# A minibinder at the tyrosine-rich face of HmuY

A tyrosine on a surface loop marks this site on HmuY, a protein from Flavobacteriales. Its ring lies against two helices of the starting design, a 76-residue minibinder, and further tyrosines line the nearby strands and loops. All structures and binding outcomes here are computed, reflecting a model's assessment of the interface rather than any measurement.

Target sequence, which may be one domain of the protein: MKTIKYLSLLALFIGFTSCSTDDENSEPELLDTETATVSNLAAVQTADYTTTPATITGDYTRFSFESGSIVTDDSWDLAFRGTTIIVNGGTAVSDDEPERTGTAGAYIATGTLDGITEVDTSLFVSDSETDGLAITTGSGNGWYSYDYSTHIISPIVGKIIVVRTSSNTYAKVEILSYYLDSDTSSDSQYYTFNYVYQPNEGETTF

Starting binder: QDFDLDPEDLEEVFQLMDQYVDIEQMLKDLGHLLENYGDDERFRAKLREFYQMAKQGATKRQLQEFIQEIIREFMQ

Modelled complex:
């Protein structure tokens, strides 16, 4: 008899809480955050300076956080070519970039991947023909540095790319390597990165 | 000639140029130019010109285009 009453009280407590007058502060059903590693995302670029202007070739490799994969349609959030990472938001900076169809943005935070626990929504910018890319290019300006003595491109320790998707969801990205199999003696233009994706629209925490 | 850029000035110019090179092939080409033409008087004159453009407030685009011209002149 006691066990039945105790189970009934627990069920009533759960049901009572669910049936309370808290509808103005309803709890959304939240999906879990997603943590993943993408390895060897190919981002091949070539340049030919014999032309004026220089000819740059290679397709941007598109990535969607929602699918957790490379995509070939307009669902991309980030796209990669050479050292350049573009967002699906704003406007193309040069003619050989994909047209932007979304509202994605990014900024660079300083910290560790785990240590960035919340986005600052005031910092997001999109790609701009006049102001440049959201993920700033140039050695030391964004995610990478170049060593002239070794000719190696390395991620900058402590630089975390924070992304707003076109669906108003958020991700944080740590670039680990720019080389095939994370081997600096191998081919460049192969991204390996960790990310955490917050799949719930409007949720600013990781 | 040999005194167009002191060693410290040359290193400073290299560090400054790094910030404006946003294409991997440009980074590699510029690195090789610095190794192979560091003592070349025409190349040093171009580096001095780049430095003056930057000190005078040239835009990122202007500096990037000038680096491409340097690479084009000395690589081909």
């Amino acid at each position: 008899m006691k066990t039945i009453k105790y189970l009934s009280l627990l069920a009533l407590f759960i049901g009572f809480t669910s049936c309370s007058t808290d509808d103005e502060n309803s709890e959304p059903e939240l999906l879990d955050t997603e943590t993943a590693t993408v390895s060897n995302l190919a981002a091949v670029q070539t340049a030919d300076y014999t032309t004026t202007p220089a000819t740059i070739t290679g397709d941007y490799t598109r990535f969607s956080f929602e699918s957790g994969s490379i995509v070939t349609d307009d669902s991309w959030d980030l796209a990669f070519r050479g050292t350049t990472i573009i967002v699906n938001g704003g406007t193309a900076v040069s003619d050989d970039e994909p047209e932007r169809t979304g509202t994605a943005g990014a900024y660079i935070a300083t910290g560790t991947l785990d240590g960035i626990t919340e986005v600052d929504t005031s910092l997001f910018v999109s790609d701009s023909e006049t102001d440049g890319l959201a993920i700033t290019t140039g050695s030391g300006n964004g995610w990478y540095s170049y060593d002239y003595s070794t000719h190696i491109i390395s991620p900058i320790v402590g630089k975390i790319i924070v992304v707003r998707t076109s669906s108003n969801t958020y991700a944080k990205v740590e670039i680990l390597s720019y080389y095939l199999d994370s081997d600096t003696s191998s081919d460049s233009q192969y991204y390996t990165f960790n990310y955490v994706y917050q799949p719930n629209e409007g949720e600013t925490t990781f | 000639q040999d005194f167009d850029l002191d060693p410290e000035d040359l290193e400073e110019v290299f560090q400054l140029m790094d910030q404006y090179v946003d294409i991997e092939q440009m980074l590699k080409d510029l690195g090789h130019l610095l190794e192979n033409y560091g003592d070349d008087e025409r190349f040093r004159a171009k580096l001095r010109e780049f430095y003056q453009m930057a000190k005078q407030g040239a835009t990122k685009r202007q500096l990037q285009e000038f680096i491409q011209e340097i690479i084009r002149e000395f690589m081909q």

That tyrosine is target Y148, touched by binder D18 in helix 1 and L34 in helix 2. Binder helix 2 also meets target A47, Y49, Y146, H151, I153, Y178, S188 and Q189. The loop before it reaches target T137 and I56, and helix 4 rests against target Y49. Every swap is made in the binder, and each mutant is compared with the working design, the best one so far.

## Contacts from the binder's helices

E35N, in helix 2, is predicted to be neutral. The glutamate hydrogen-bonds to target H151, whereas the shorter asparagine bonds to the backbone of target Y148. Binder H32 also loses contact with target H151, while binder Q25 gains contact with target Y49. These exchanges appear to balance, and the starting sequence remains the working design.

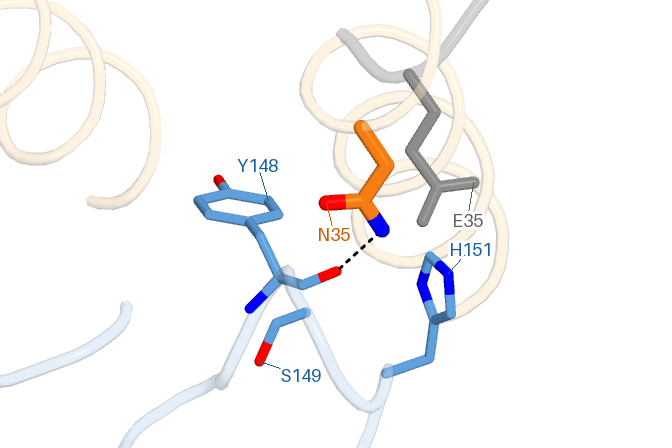
E35N near target Y148 and H151, with the old side chain in gray, the new one in orange and target residues in blue. Dashes in these pictures mark polar contacts in a single prediction; the text goes by what most predictions agree on, which may be fewer bonds.

Q19L in helix 1, combined with K60S in helix 4, leaves predicted binding about the same. Q19 has a hydrogen bond involving backbone with target N141, and the leucine only grazes target G138 and S139. K60 brushes target T137, while the serine makes no lasting contact. Neither original contact seems essential, and the pair is not kept.

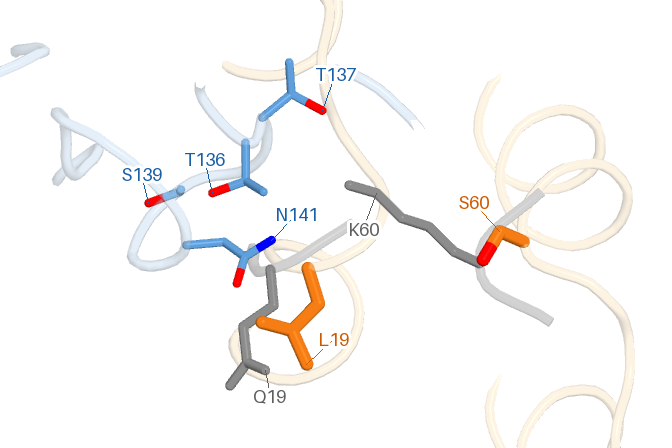
Q19L and K60S near target T137, S139 and N141.

The mutant carrying F14Q in helix 1 and E24L in helix 2 is predicted to bind far more weakly. The model cannot place it reliably, so only the old contacts are informative. F14 merely skims target Y148, but E24 lies against target I153, Y178 and Q189 and hydrogen-bonds to Y178, S188 and Q189. A leucine side chain cannot make such bonds, which suggests a cause, although this mutant does not separate the swaps. Both are dropped.

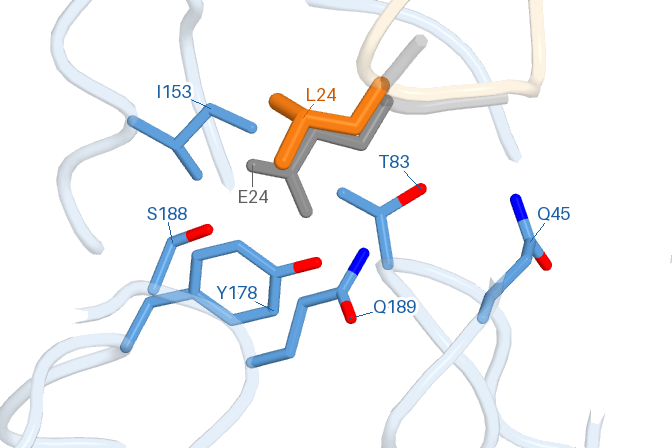
E24L among target I153, Y178, S188 and Q189.

E24Y with L30K, both in helix 2, comes out behind in the prediction. Again the binder's position on the target is uncertain. Tyrosine replaces the carboxylate at 24 with a bulky, uncharged ring, and lysine puts a charge where L30 lightly touches target Y148. Either could contribute, and the working design is unchanged.

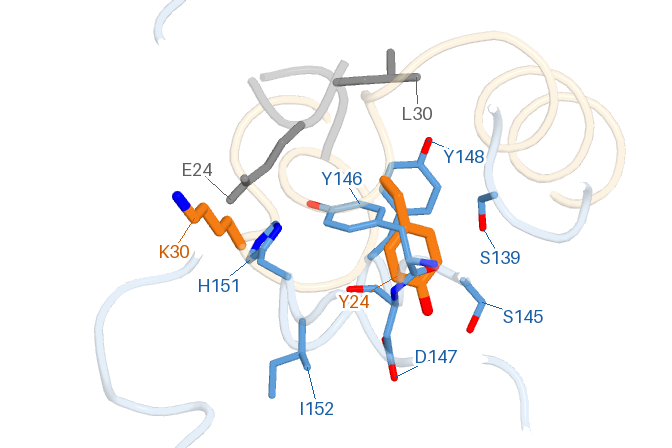
E24Y and L30K laid onto the earlier design's pose, with target Y146, Y148 and H151 among the residues drawn.

## The binder's loop and the start of helix 2

I23V, in the loop before helix 2, is predicted to bind more tightly. Both side chains rest against target I56, and the only contact change is the loss of a backbone hydrogen bond between binder L27 and target Y146. The contacts do not explain the gain. Valine keeps the branched, nonpolar character with one carbon fewer and may simply fit better. This mutant becomes the working design.

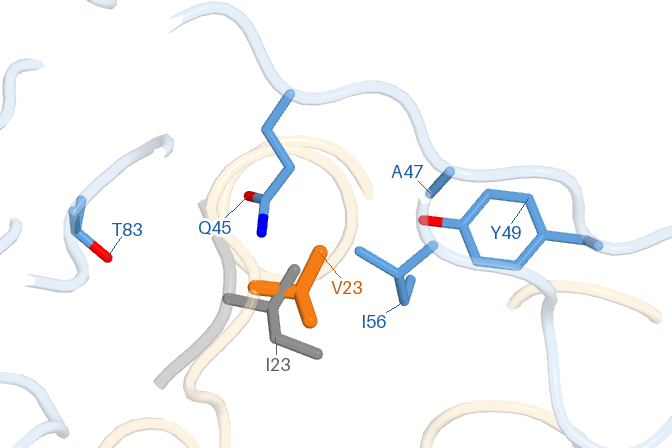
I23V beside target A47, Y49 and I56.

V23T is predicted to be deleterious. Threonine has nearly the shape of valine, with a hydroxyl in place of a methyl group, and it leaves target I56 for target Q45. Binder E24 loses its hydrogen bond to target Y178, and binder D29 loses one to target Y49, although the bond between binder L27 and target Y146 returns. Together with the isoleucine result, this suggests that position 23 suits a compact, fully nonpolar side chain. V23 stays.

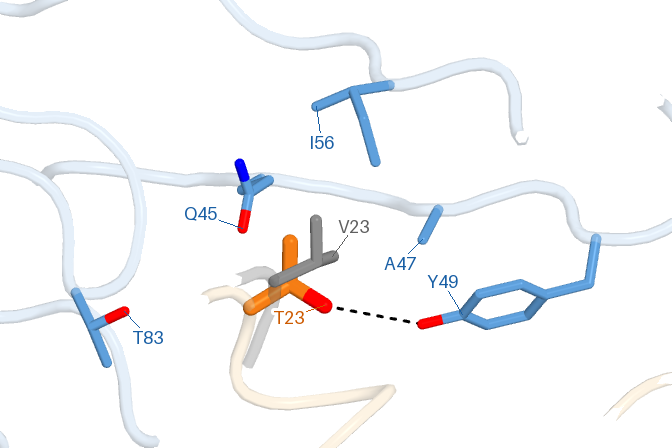
V23T near target Q45 and I56.

For E24R, the prediction is much weaker binding, and no dependable bound arrangement emerges. In the working design, the glutamate keeps its side-chain bonds to target Y178, S188 and Q189 and also has a backbone hydrogen bond with target Q45. Arginine is longer, oppositely charged and a hydrogen-bond donor, so it probably cannot serve partners that donate to a carboxylate. Because this swap is made alone, it ties the loss to position 24, and it is discarded.

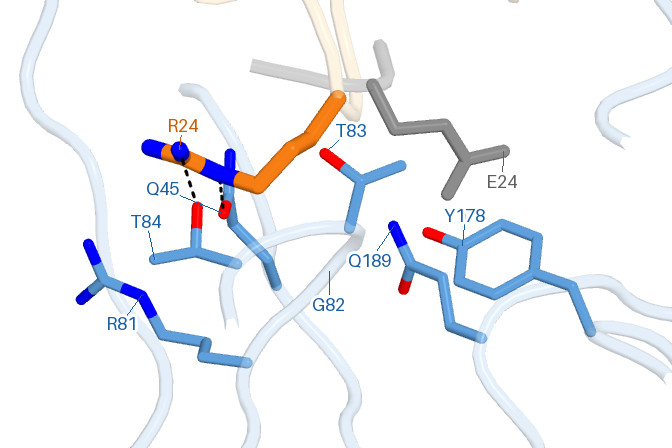
E24R near target Q45, T83, Y178 and Q189.

## Around the target's Y148 and T137 loops

E35T is predicted to be harmless. The hydrogen bond to target H151 disappears, and the short threonine makes only glancing contact with target Y148 and H151. Since asparagine is also tolerated, the glutamate's bond apparently contributes little. With nothing gained, E35 remains.

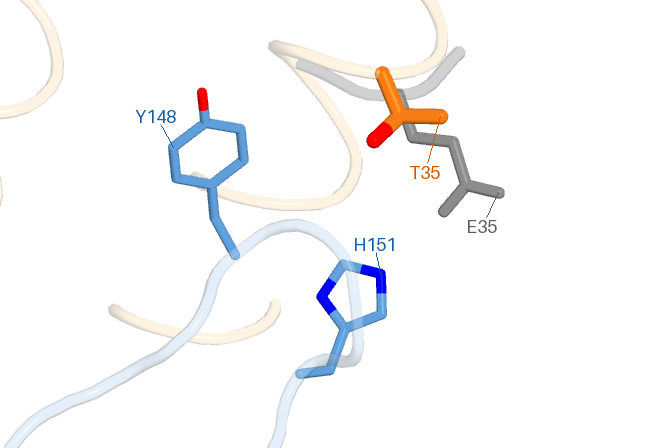
E35T beside target Y148 and H151.

Pairing D22P in the loop with G31L in helix 2 puts the mutant far behind in the prediction. Its placement is too uncertain to read new contacts. D22 lies against target T137, and G31 sits just within reach of target Y146, Y148 and H151. Proline could distort the loop leading to binder V23 and E24, or leucine could crowd a close approach that glycine allows. The two effects cannot be told apart, and neither swap is retained.

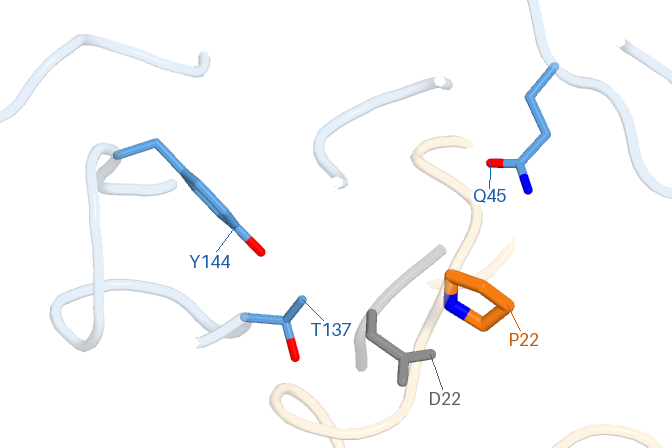
D22P near target Q45, T137 and Y144.

E11L, in helix 1, makes no appreciable difference to predicted binding. The glutamate has no persistent target contact in the working design, whereas the leucine reaches the ring of target Y148. Backbone hydrogen bonds also appear between binder F14 and target Y148, and between binder L27 and target Y146. Added contacts evidently do not guarantee a better prediction, and the swap is set aside.

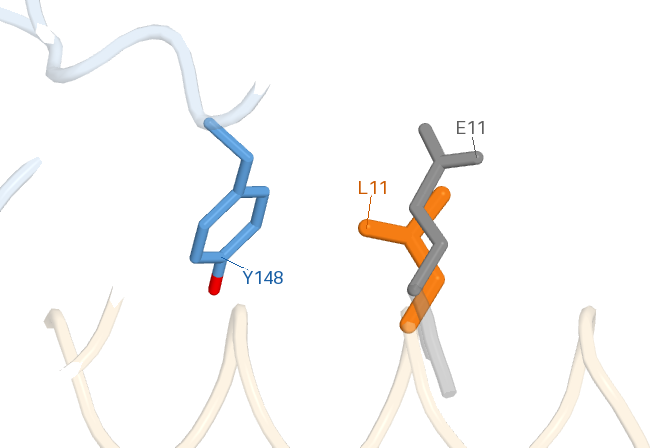
E11L beside target Y148.

D18F, further along helix 1, is predicted to bind far more tightly. Both residues make a backbone-to-backbone hydrogen bond with target S139, which needs no particular side chain. The aspartate otherwise touches only S139 in the working design, while the phenylalanine lies against target Y146 and Y148. The gain probably comes from covering these aromatic rings with a large nonpolar surface in place of a charge that is costly to bury. F18 joins V23 in the working design.

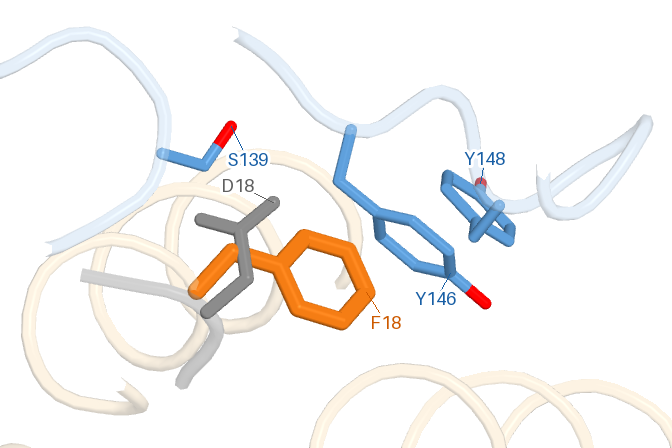
D18F with target S139, Y146 and Y148.

## The first turn of binder helix 2

M26E is predicted to be harmful. The glutamate still touches target Y49, as the methionine does, but neighboring contacts with that ring suffer. Binder D29 loses both its hydrogen bond and its close contact there, and binder I71 loses contact too, while binder L27 gains contact with target I153. A carboxylate is probably a poor substitute for methionine against an aromatic ring, and it may also repel the nearby binder D29. M26 is retained.

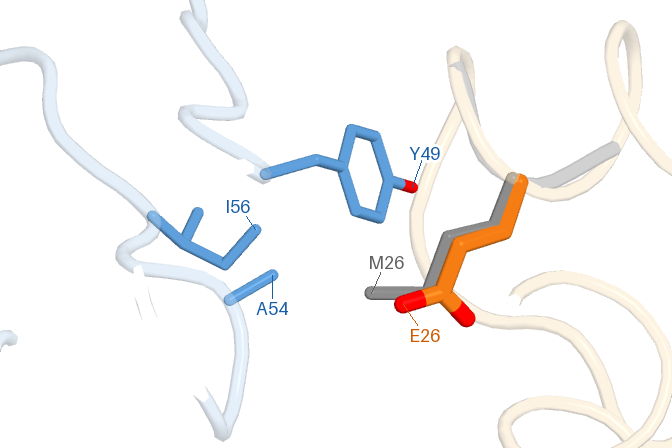
M26E near target Y49, A54 and I56.

With Q25N, the binder is predicted to bind more weakly. Glutamine and asparagine both contact target A47, and nothing changes elsewhere, so the contacts leave this result unexplained. The amide is the same, which makes the shorter reach a possible cause. The working design keeps Q25.

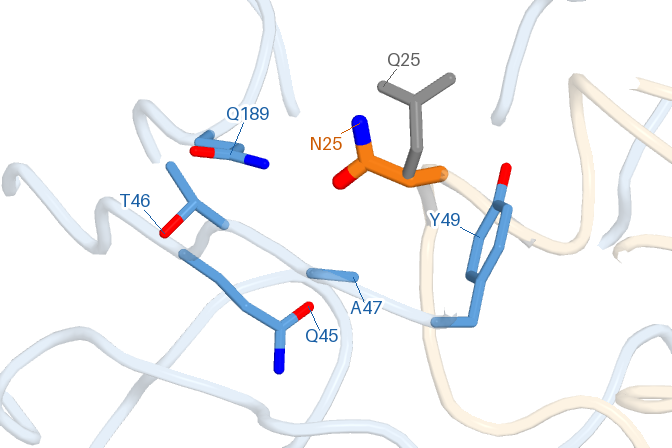
Q25N near target A47, Y49 and Q189.

E24L, now made alone, is predicted to be strongly deleterious. The leucine occupies the same site, against target I153, Y178 and Q189, but the hydrogen bonds to target Y178, S188 and Q189 are gone. Binder D29 also loses some contact with target Y49. Filling the space is apparently not enough, and the poor predictions for leucine, arginine and the tyrosine-containing pair all fit a need for the carboxylate. E24 stays in place.

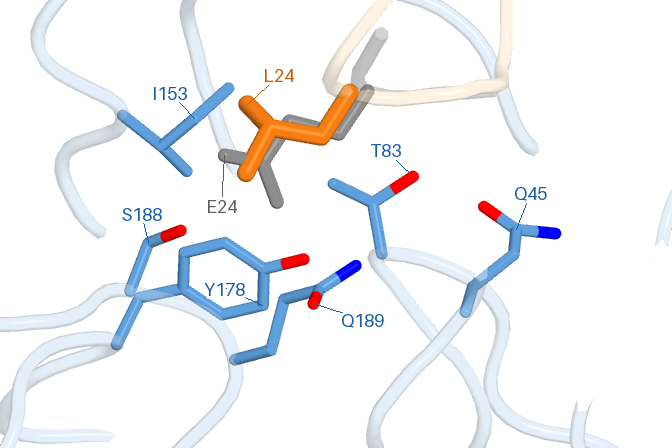
E24L with target I153, Y178, S188 and Q189.

## The target's Y144–Y148 stretch and P53 loop

Q19L in helix 1 together with L27Y in helix 2 comes out about level in the prediction. L19 again gives up the bond to target N141 and only brushes that loop. Y27 preserves the leucine's contact and backbone bond with target Y146, extends to target S139 and Y144, and hydrogen-bonds to Y144 and the S139 backbone. Binder E24 gains a backbone bond with target Q45, while binder E11 loses contact with target Y148. There appears to be room for a ring at 27, but the pair brings no net benefit and is not carried forward.

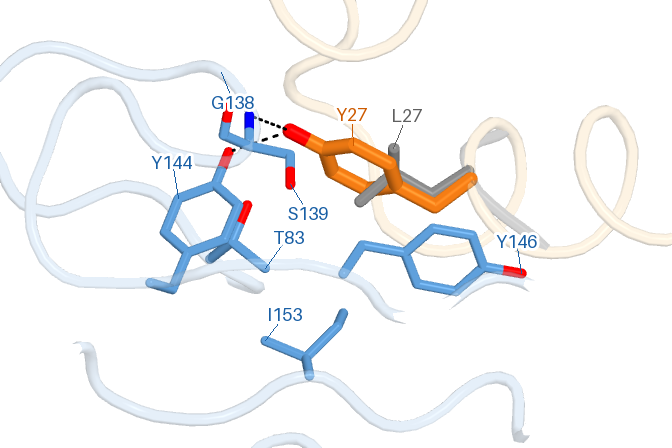
L27Y near target S139, Y144 and Y146.

L34I in helix 2 with Q68E in helix 4 is predicted to be beneficial. L34 has no stable target contact in the working design, whereas the isoleucine settles against target Y148. E68 keeps the glutamine's hydrogen bond to the backbone of target A54 and adds close contact with target P53 and A54. Elsewhere, binder E24 gains a backbone bond with target Q45, binder L27 reaches target I153, and binder H32 bonds to target H151. The interface seems to close up at several points, though neither swap can be credited alone. Both enter the working design.

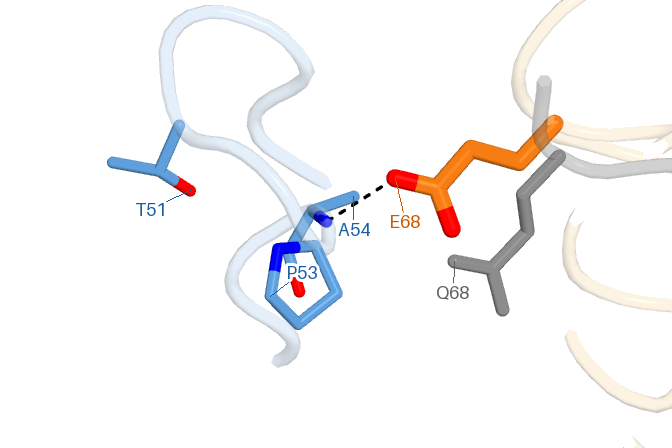
Q68E beside target T51, P53 and A54.

## The whole interface

The best design overall carries D18F, I23V, L34I and Q68E. It is predicted to bind far more tightly than the starting design, and its interface is modelled with confidence.

Final binder: QDFDLDPEDLEEVFQLMFQYVDVEQMLKDLGHLIENYGDDERFRAKLREFYQMAKQGATKRQLQEFIEEIIREFMQ

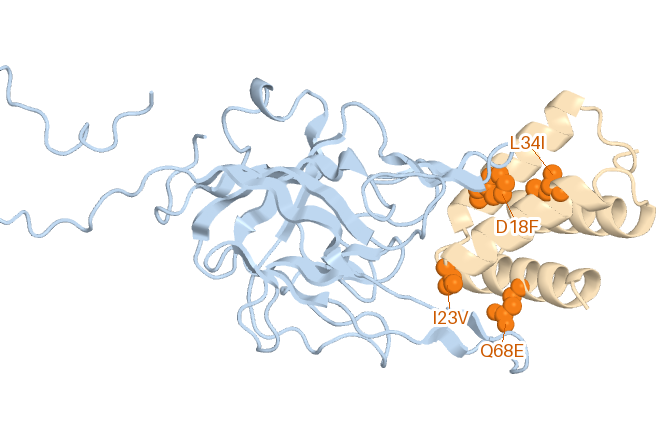
The final complex, with the target in pale blue, the binder in pale orange and the side chains that differ from the start as orange spheres.

The predictions favor a binder that combines a specific polar anchor with nonpolar cover for the target's tyrosines. The anchor is glutamate at binder position 24, hydrogen-bonded to target Y178, S188 and Q189. Phenylalanine at 18, against target Y146 and Y148, gives the largest predicted gain. Valine is preferred at 23 against target I56, glutamine over asparagine at 25 against target A47, and methionine over glutamate at 26 against target Y49. Isoleucine at 34 and glutamate at 68 are supported only as a pair.

Binder positions 11 and 35 tolerate the swaps tried, as do 19, 27 and 60 within their pairs, without predicted gain. The predictions argue most strongly against replacing the carboxylate at 24 and against combining proline at 22 with leucine at 31. They also disfavor a hydroxyl at 23, a shorter side chain at 25 and a negative charge at 26.